A lone glutamate stands out among the alanines, serines and other uncharged residues that line the central helix of this site. The target is a PaaI family thioesterase from Actinomycetota, and the design is a 63-residue minibinder that meets it mainly through four strands.

Target sequence: MGTRYVSADPDRAVCELEVTTKLHQPGGIVHGGVYSALAEACASSGGLAWLAGNGIAVGVSNHTDFIRAVREGSLRAEATPLQRGRRLQLWQVAITEAQVGLVAHAKVRLANVRDTPSTPPTSPAEEAG

Starting binder sequence: SGMTFQLRARKDGKIYYLARFEWEDENGETQYMYFVHILDKKGKVTLYLLSEEEFEELYKELQ

This is the structural model for those sequences.
């Protein structure tokens, strides 16, 4: 079952996921792994927007803190960048639910894997500004 | 836990990034979530979280 929403630009990504019983662990609360997956997906949305088609952003690490239990509602993830460069990006992700508040927080590190140039350099690039 | 499958595919002027995220729950059982990022020609990124069935159907479509 697909649940989606992304509002992504290079500086901010927002993702929403409706809680269904398929996301529950046996105790009736959302699995911790759901938060980790949502955080990585949301951070990757921002990372891909930042790269603007120049390669892919691949998850390298995902540290997600689980703060409050959730049984129902809609999870809203908001990813914002902490650091971005040619090779790496670091994003923070806050996951909230309207009734509960902050339910999880993550730091997600992405590696930028750029495409191989289609044409080899024919000369040193002109360095003039 | 983490990403255990990725596919990058081009179709109809868009780039699709399919992924499967995997973790072990507190009972030791493996759980999965599936998603796709779609980058359109304007550089807009859209995310869909998919059921396993939707993921398999999209994977076939992108072959």
């Amino acid at each position: 079952m697909g649940t989606r929403y992304v509002s992504a630009d290079p500086d901010r990504a927002v993702c929403e996921l409706e809680v269904t019983t398929k996301l529950h662990q046996p105790g009736g609360i959302v699995h911790g792994g759901v938060y980790s997956a949502l955080a990585e997906a949301c951070a990757s949305s921002g990372g891909l927007a930042w790269l603007a088609g120049n390669g892919i952003a691949v998850g390298v690490s995902n540290h997600t803190d689980f703060i409050r239990a959730v049984r129902e509602g809609s999870l809203r993830a908001e990813a914002t960048p902490l650091q971005r460069g040619r090779r790496l990006q670091l994003w923070q992700v806050a996951i909230t639910e309207a009734q509960v508040g902050l339910v999880a927080h993550a730091k997600v590190r992405l590696a930028n894997v750029r495409d191989t140039p289609s044409t080899p350099p024919t000369s040193p690039a002109e360095e003039a500004g | 836990s983490g990403m255990t499958f990725q596919l990058r595919a081009r179709k109809d002027g868009k780039i699709y990034y399919l992924a499967r995220f995997e973790w072990e729950d507190e009972n030791g059982e493996t759980q999965y979530m599936y998603f796709v990022h779609i980058l359109d020609k304007k550089g807009k990124v859209t995310l869909y979280l998919l059921s396993e069935e939707e993921f398999e159907e999209l994977y076939k479509e992108l072959q």

All structures and outcomes here are computed predictions, and none has been tested experimentally. Each candidate introduces mutations into the current lead, the best binder up to that point.

## Candidate 1: E26M and L49Q

Binder Glu26, in a loop, grazes target Gln25, while Leu49 on the binder's fourth strand rests against target Leu17. With E26M and L49Q, predicted binding is much weaker. The methionine only brushes target Pro26, and the glutamine leaves Leu17 for target Arg4. Losing a nonpolar partner for Leu17 may be the cost, though the two mutations are not separated.

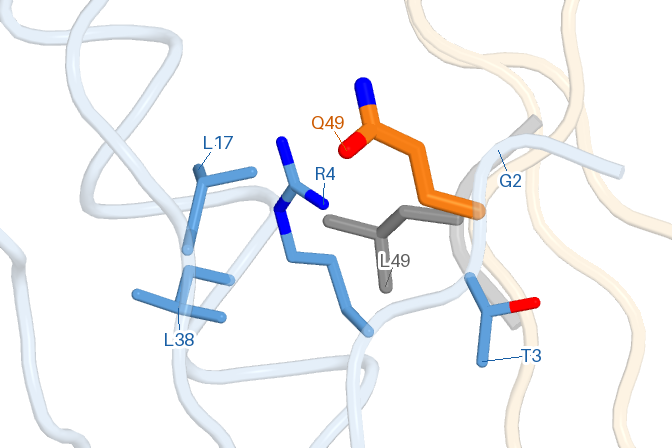
L49Q, with the old side chain in gray, the new one in orange, and target residues including Arg4 and Leu17 in blue. Each close-up shows one of several predicted models, with close polar atoms joined by dashes; only those that persist from model to model count as bonds in the text.

## Candidate 2: F35M

F35M replaces a third-strand ring that covers Ala41 on the target helix. The modelled interaction gets weaker. Methionine still reaches Ala41, but the binder loses contacts with target Ser44 and Cys15. A rigid ring probably fills the space above a small alanine better than a flexible chain does.

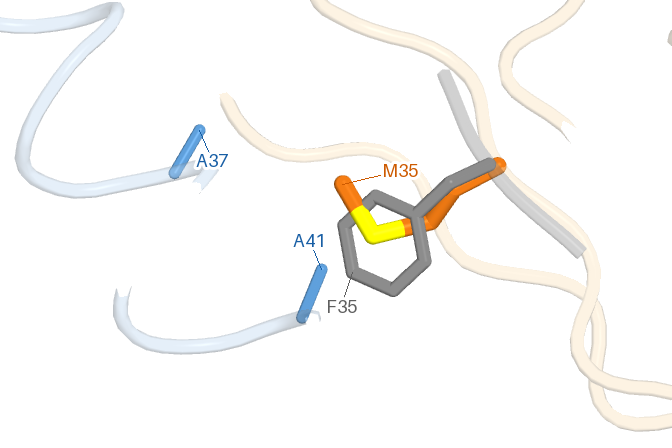
F35M beside target Ala37 and Ala41.

## Candidate 3: F21H and Y48R

Binder Phe21, on the second strand, spans target Ser36, Ala37 and Glu40, and binder Tyr48, on the fourth, lies against target Arg4. Together, F21H and Y48R are predicted to be harmful. The histidine keeps Ala37 and Glu40 but loses Ser36, and the new arginine finds no lasting partner. A smaller, more polar ring may cover the helix less well, and repulsion from target Arg4 could also contribute.

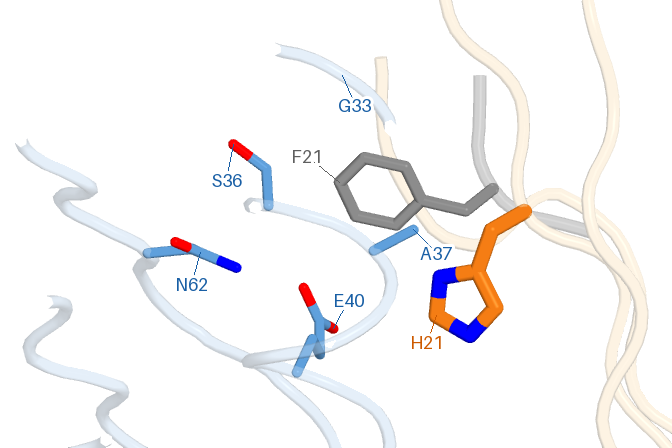
F21H with target Ser36, Ala37 and Glu40.

## Candidate 4: L47W

L47W enlarges a fourth-strand leucine that sits among target Val6, Cys15 and Ala41. It is expected to hurt considerably. Tryptophan keeps those neighbours and adds target Arg4 and Leu38, but the binder shifts. Its Arg8 loses a salt bridge to target Asp115, and its His37 loses contact with target Leu48. The indole seems too bulky to fit without displacing the sheet.

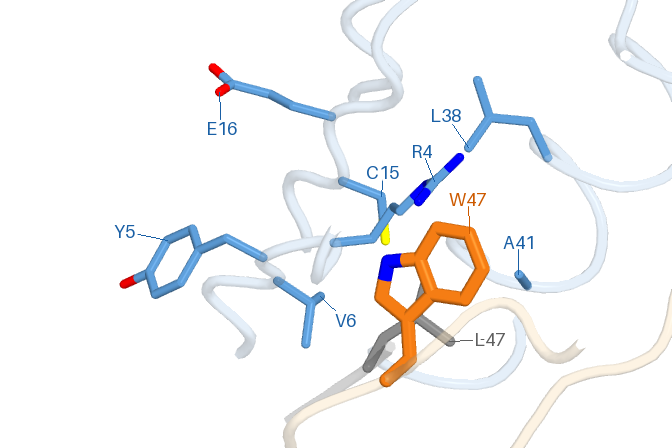
L47W among target Arg4, Val6, Cys15, Leu38 and Ala41.

## Candidate 5: L50F and E54A

L50F and E54A both fall near target Met1, which binder Leu50 skims from the fourth strand and binder Glu54 contacts from a helix. Predicted binding is weaker. Neither new side chain does more than graze Met1, suggesting that the larger ring fails to replace the packing of the glutamate.

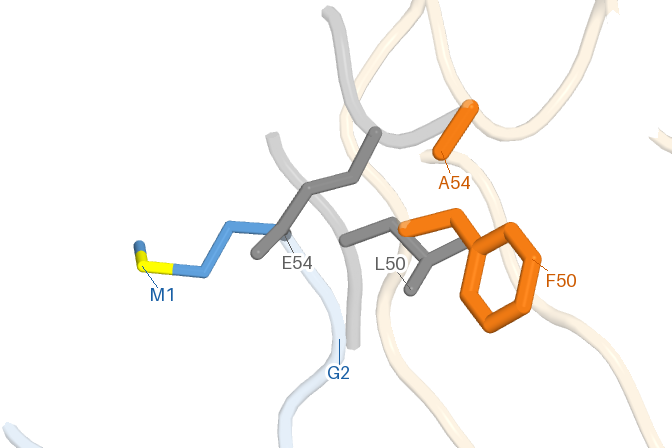
L50F and E54A near target Met1 and Gly2.

## Candidate 6: L49V

L49V shortens the binder side chain that contacts target Leu17. The modelled interaction gets stronger, and this candidate becomes the current lead. Valine retains Leu17 and adds target Thr3. The binder also repositions, bringing its Met3, Phe5 and Phe35 against target Ala41, Ile56 and Ala37, respectively. A compact, beta-branched residue suits a strand and may let the sheet settle more closely.

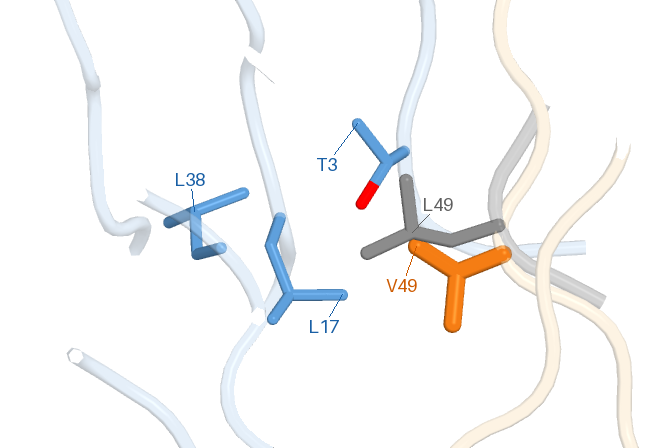
L49V with target Thr3, Leu17 and Leu38.

## Candidate 7: Q31R and Y48L

In the current lead, third-strand Gln31 touches target His31, and binder Tyr48 touches target Met1. Q31R with Y48L leaves predicted binding essentially unchanged, and neither is kept. The arginine has no stable contact, the leucine meets target Tyr5, and the salt bridge to target Asp115 disappears. The lost contacts may be dispensable or offset by the new one.

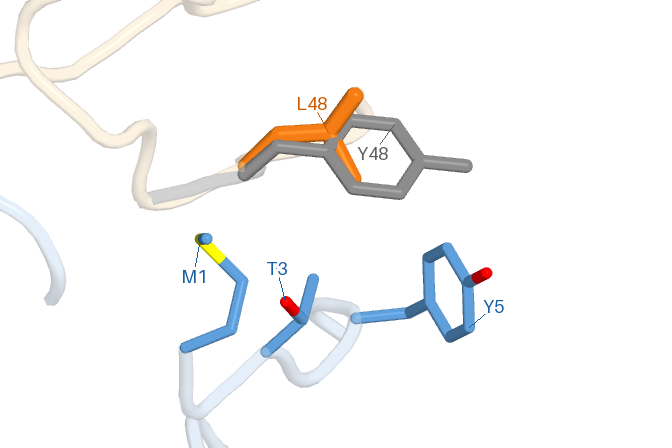
Y48L near target Met1, Thr3 and Tyr5.

## Candidate 8: L47Q and S51F

Binder Leu47 lies against target Cys15 and Ala41 and shares a backbone hydrogen bond with target Tyr5, whereas binder Ser51, in a loop, has no regular partner. With L47Q and S51F, the modelled interaction gets far weaker. Glutamine hydrogen-bonds to the target backbone at Val6 and Ala41 but gives up Cys15, phenylalanine reaches target Lys22 and Leu23, and the binder moves. Burying an amide in a nonpolar patch is a plausible penalty, although S51F may share the responsibility.

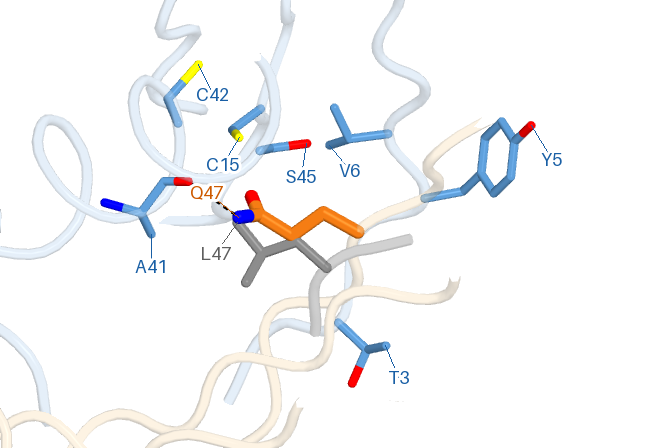
L47Q among target Tyr5, Val6, Cys15 and Ala41.

## Candidate 9: R8K and V49L

R8K alters the first-strand arginine paired with target Asp115, and V49L restores leucine where valine meets target Thr3 and Leu17. The pair is predicted to be harmless but brings no gain, so the current lead stands. Lysine preserves the salt bridge, suggesting that either positive residue can serve. The leucine only skims target Gly2 and Leu17, with no evident net cost in this combination.

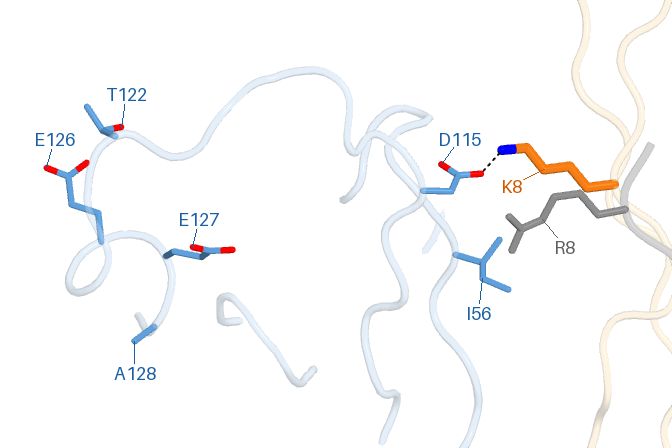
R8K with target Ile56 and Asp115.

## Candidate 10: Y17M and V49M

Binder Tyr17, on the second strand, covers target Leu48 and Ile56, while binder Val49 contacts target Thr3 and Leu17. Y17M and V49M together are expected to hurt. Binder Met17 keeps both partners, but Met49 loses target Thr3, and the binder shifts, separating its Phe5 from Ile56. Flexible chains may brace the sheet less well at either position.

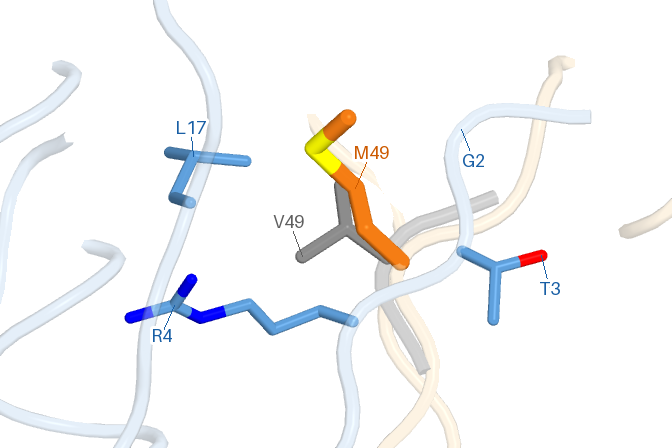
V49M beside target Thr3 and Leu17.

## Candidate 11: F5W and E52K

F5W enlarges a first-strand ring that touches target Ile56 and Pro124, and E52K reverses a charge on the binder helix that has no consistent target contact. Predicted binding is stronger, and both mutations enter the current lead. Tryptophan lies across target Ser44, Leu48 and Ile56 and hydrogen-bonds to the backbone of target Ala57, while the lysine remains unengaged. The indole's broader face and NH donor offer the likelier explanation, but F5W is not tested alone.

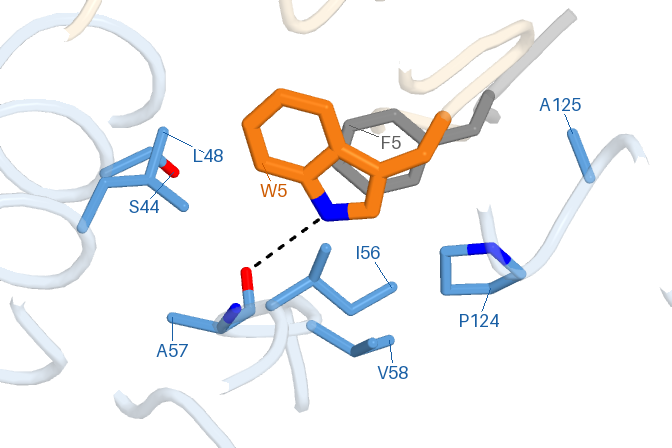
F5W with target Ser44, Leu48, Ile56 and Ala57.

## Candidate 12: R10A and L39F

On the binder's first strand, Arg10 brushes target Gly53 and Pro121, and on its third, Leu39 brushes target Ala52 and Gly53. R10A with L39F is predicted to be very harmful. The alanine makes no lasting contact and the phenylalanine settles on Ala52, but the binder moves and its Trp5 loses target Ser44. Extra bulk at this edge may tilt the sheet, though removing the arginine could matter too.

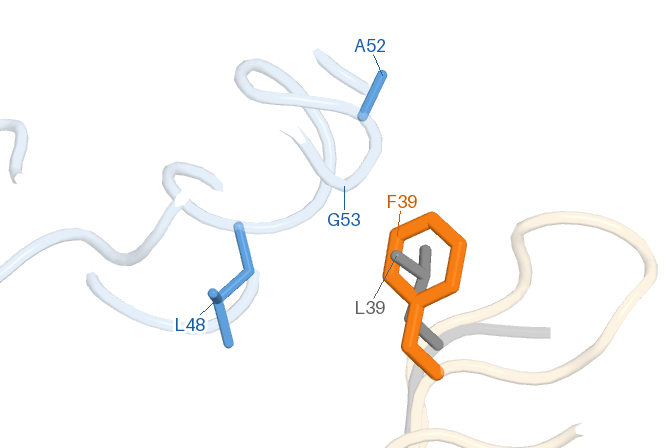
L39F near target Leu48, Ala52 and Gly53.

## Candidate 13: S51K

S51K changes a binder loop serine with no persistent target contact. The modelled interaction gets much weaker. Lysine finds no partner either, yet the binder shifts and its Trp5 loses target Ser44 and Leu48. Local contacts do not explain this distant effect.

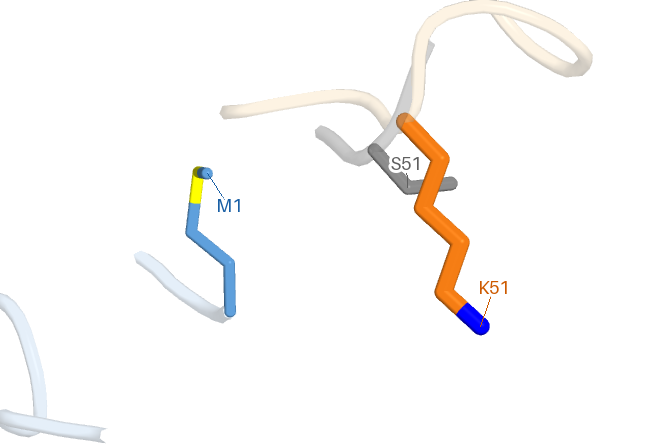
S51K with target Met1.

## Candidate 14: V49L

V49L now appears alone, replacing a valine that touches target Arg4 and Leu17 in the current lead. Predicted binding is far weaker. Leucine keeps only Leu17, binder Met3 loses target Ala41, and binder Trp5 loses target Ser44 and Leu48. Because V49L is tolerated alongside R8K in candidate 9, its cost seems to depend on context, perhaps because seating Trp5 requires the shorter residue here.

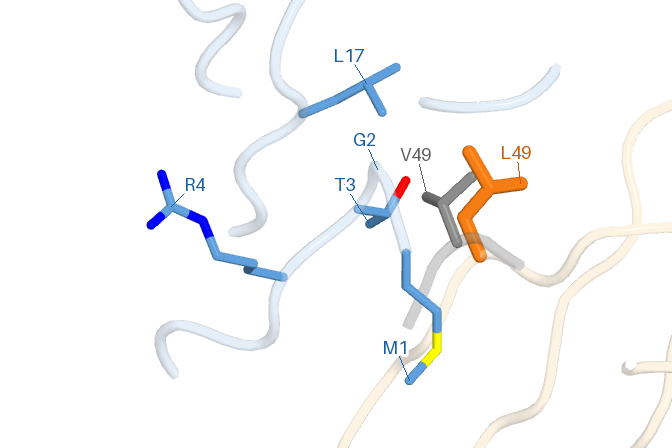
V49L beside target Thr3, Arg4 and Leu17.

## Candidate 15: I15V and F21R

I15V trims a second-strand residue that grazes target Gly53, and F21R replaces the ring over target Ser36, Ala37 and Glu40. The combination is expected to hurt badly. Valine loses the glancing contact, while arginine keeps Ser36 and Ala37 and forms a salt bridge with Glu40. Charge pairing may not repay the loss of a nonpolar ring. That reading also fits F21H, although neither mutation is isolated.

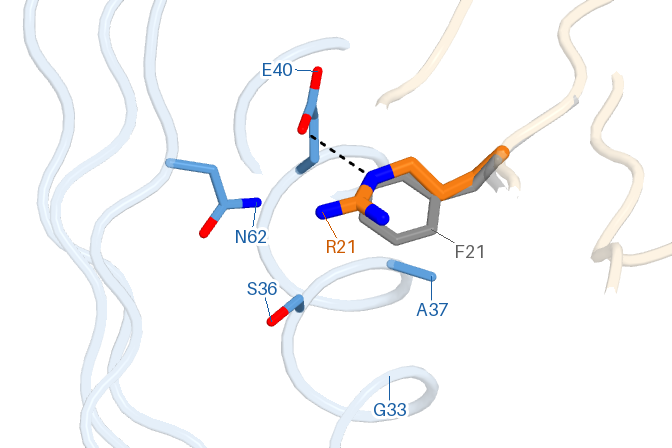
F21R with target Ser36, Ala37 and Glu40.

## Candidate 16: A9L

A9L adds bulk at a first-strand position with no regular target partner. The mutation is predicted to be harmful. Leucine gains no stable contact, and in the repositioned binder Trp5 leaves target Ser44, Leu48 and Ile56 for Pro121 and Thr122 in the target's tail. The exchange looks unfavorable, but the contacts do not show why it happens.

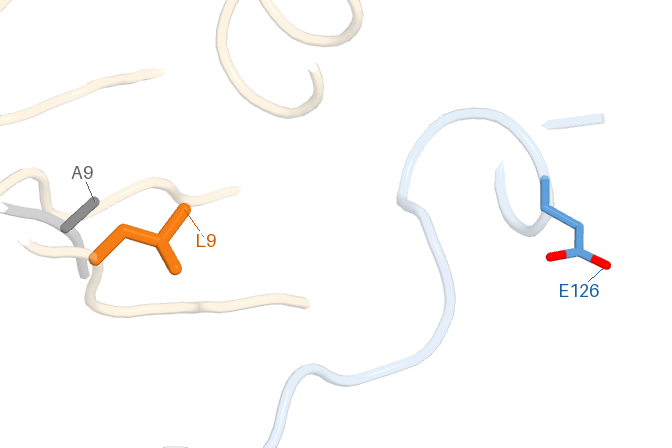
A9L with target Glu126.

## Candidate 17: Q31H and H37F

On the binder's third strand, Gln31 now lacks a steady partner, while His37 lies over target Ala41, Ser44, Ser45 and Leu48 and hydrogen-bonds to Ser45. With Q31H and H37F, the modelled interaction gets stronger, and both are kept. Phenylalanine covers the same residues without the hydrogen bond, and the new binder histidine meets target His31. This stretch of helix may prefer nonpolar cover to a polar ring, but either mutation could supply the gain.

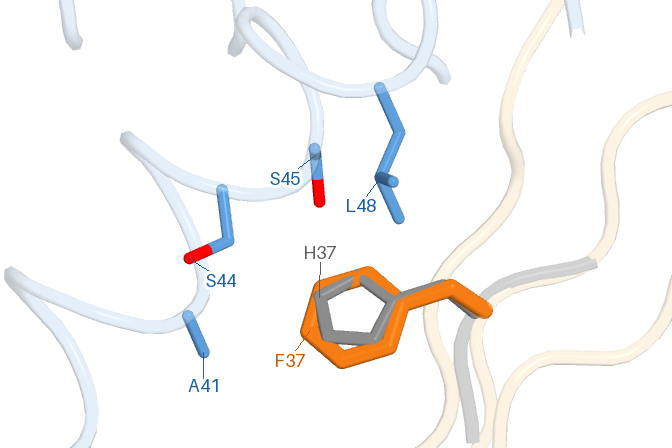
H37F over target Ala41, Ser44, Ser45 and Leu48.

## The resulting design

Candidate 17 is the best design overall. It carries F5W, Q31H, H37F, L49V and E52K, its interface is confidently modelled, and its predicted binding is much stronger than that of the starting binder.

Final binder sequence: SGMTWQLRARKDGKIYYLARFEWEDENGETHYMYFVFILDKKGKVTLYVLSKEEFEELYKELQ

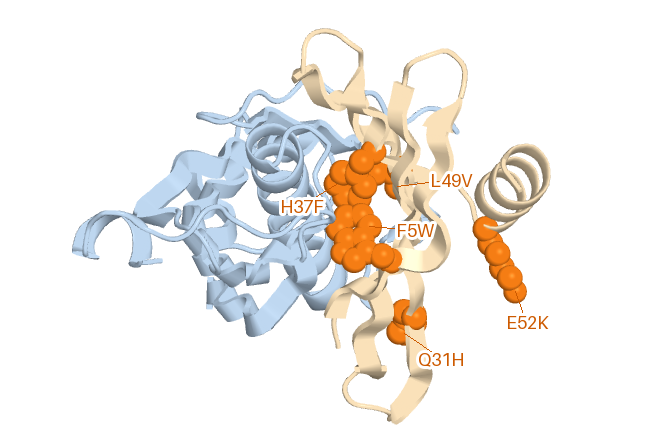
The final complex, with the target in pale blue, the binder in pale orange and the mutated side chains as orange spheres.

The predictions favor a sheet that lays aromatic rings over the small residues of the target helix. Binder Phe21, Phe35 and Phe37 cover the stretch from target Ser36 to Leu48, and binder Trp23 extends that cover to target His31, Gly33 and Val34. At the other end, binder Trp5 and Tyr17 share target Leu48 and Ile56, with the tryptophan also bonding to the target backbone. A positive residue at binder position 8 pairs with target Asp115.

On the binder's fourth strand, the predictions favor nonpolar side chains of modest size: leucine at 47 and valine at 49. They disfavor tryptophan at 47, methionine at 35 and, on evidence from paired mutations, polar replacements at 21, 47 and 49. Larger residues at binder positions 9 and 51 also fare poorly, although the originals make no lasting contact. Overall, the favored designs keep their rings seated along the target helix, and an added salt bridge or peripheral contact is not by itself a sign of stronger predicted binding.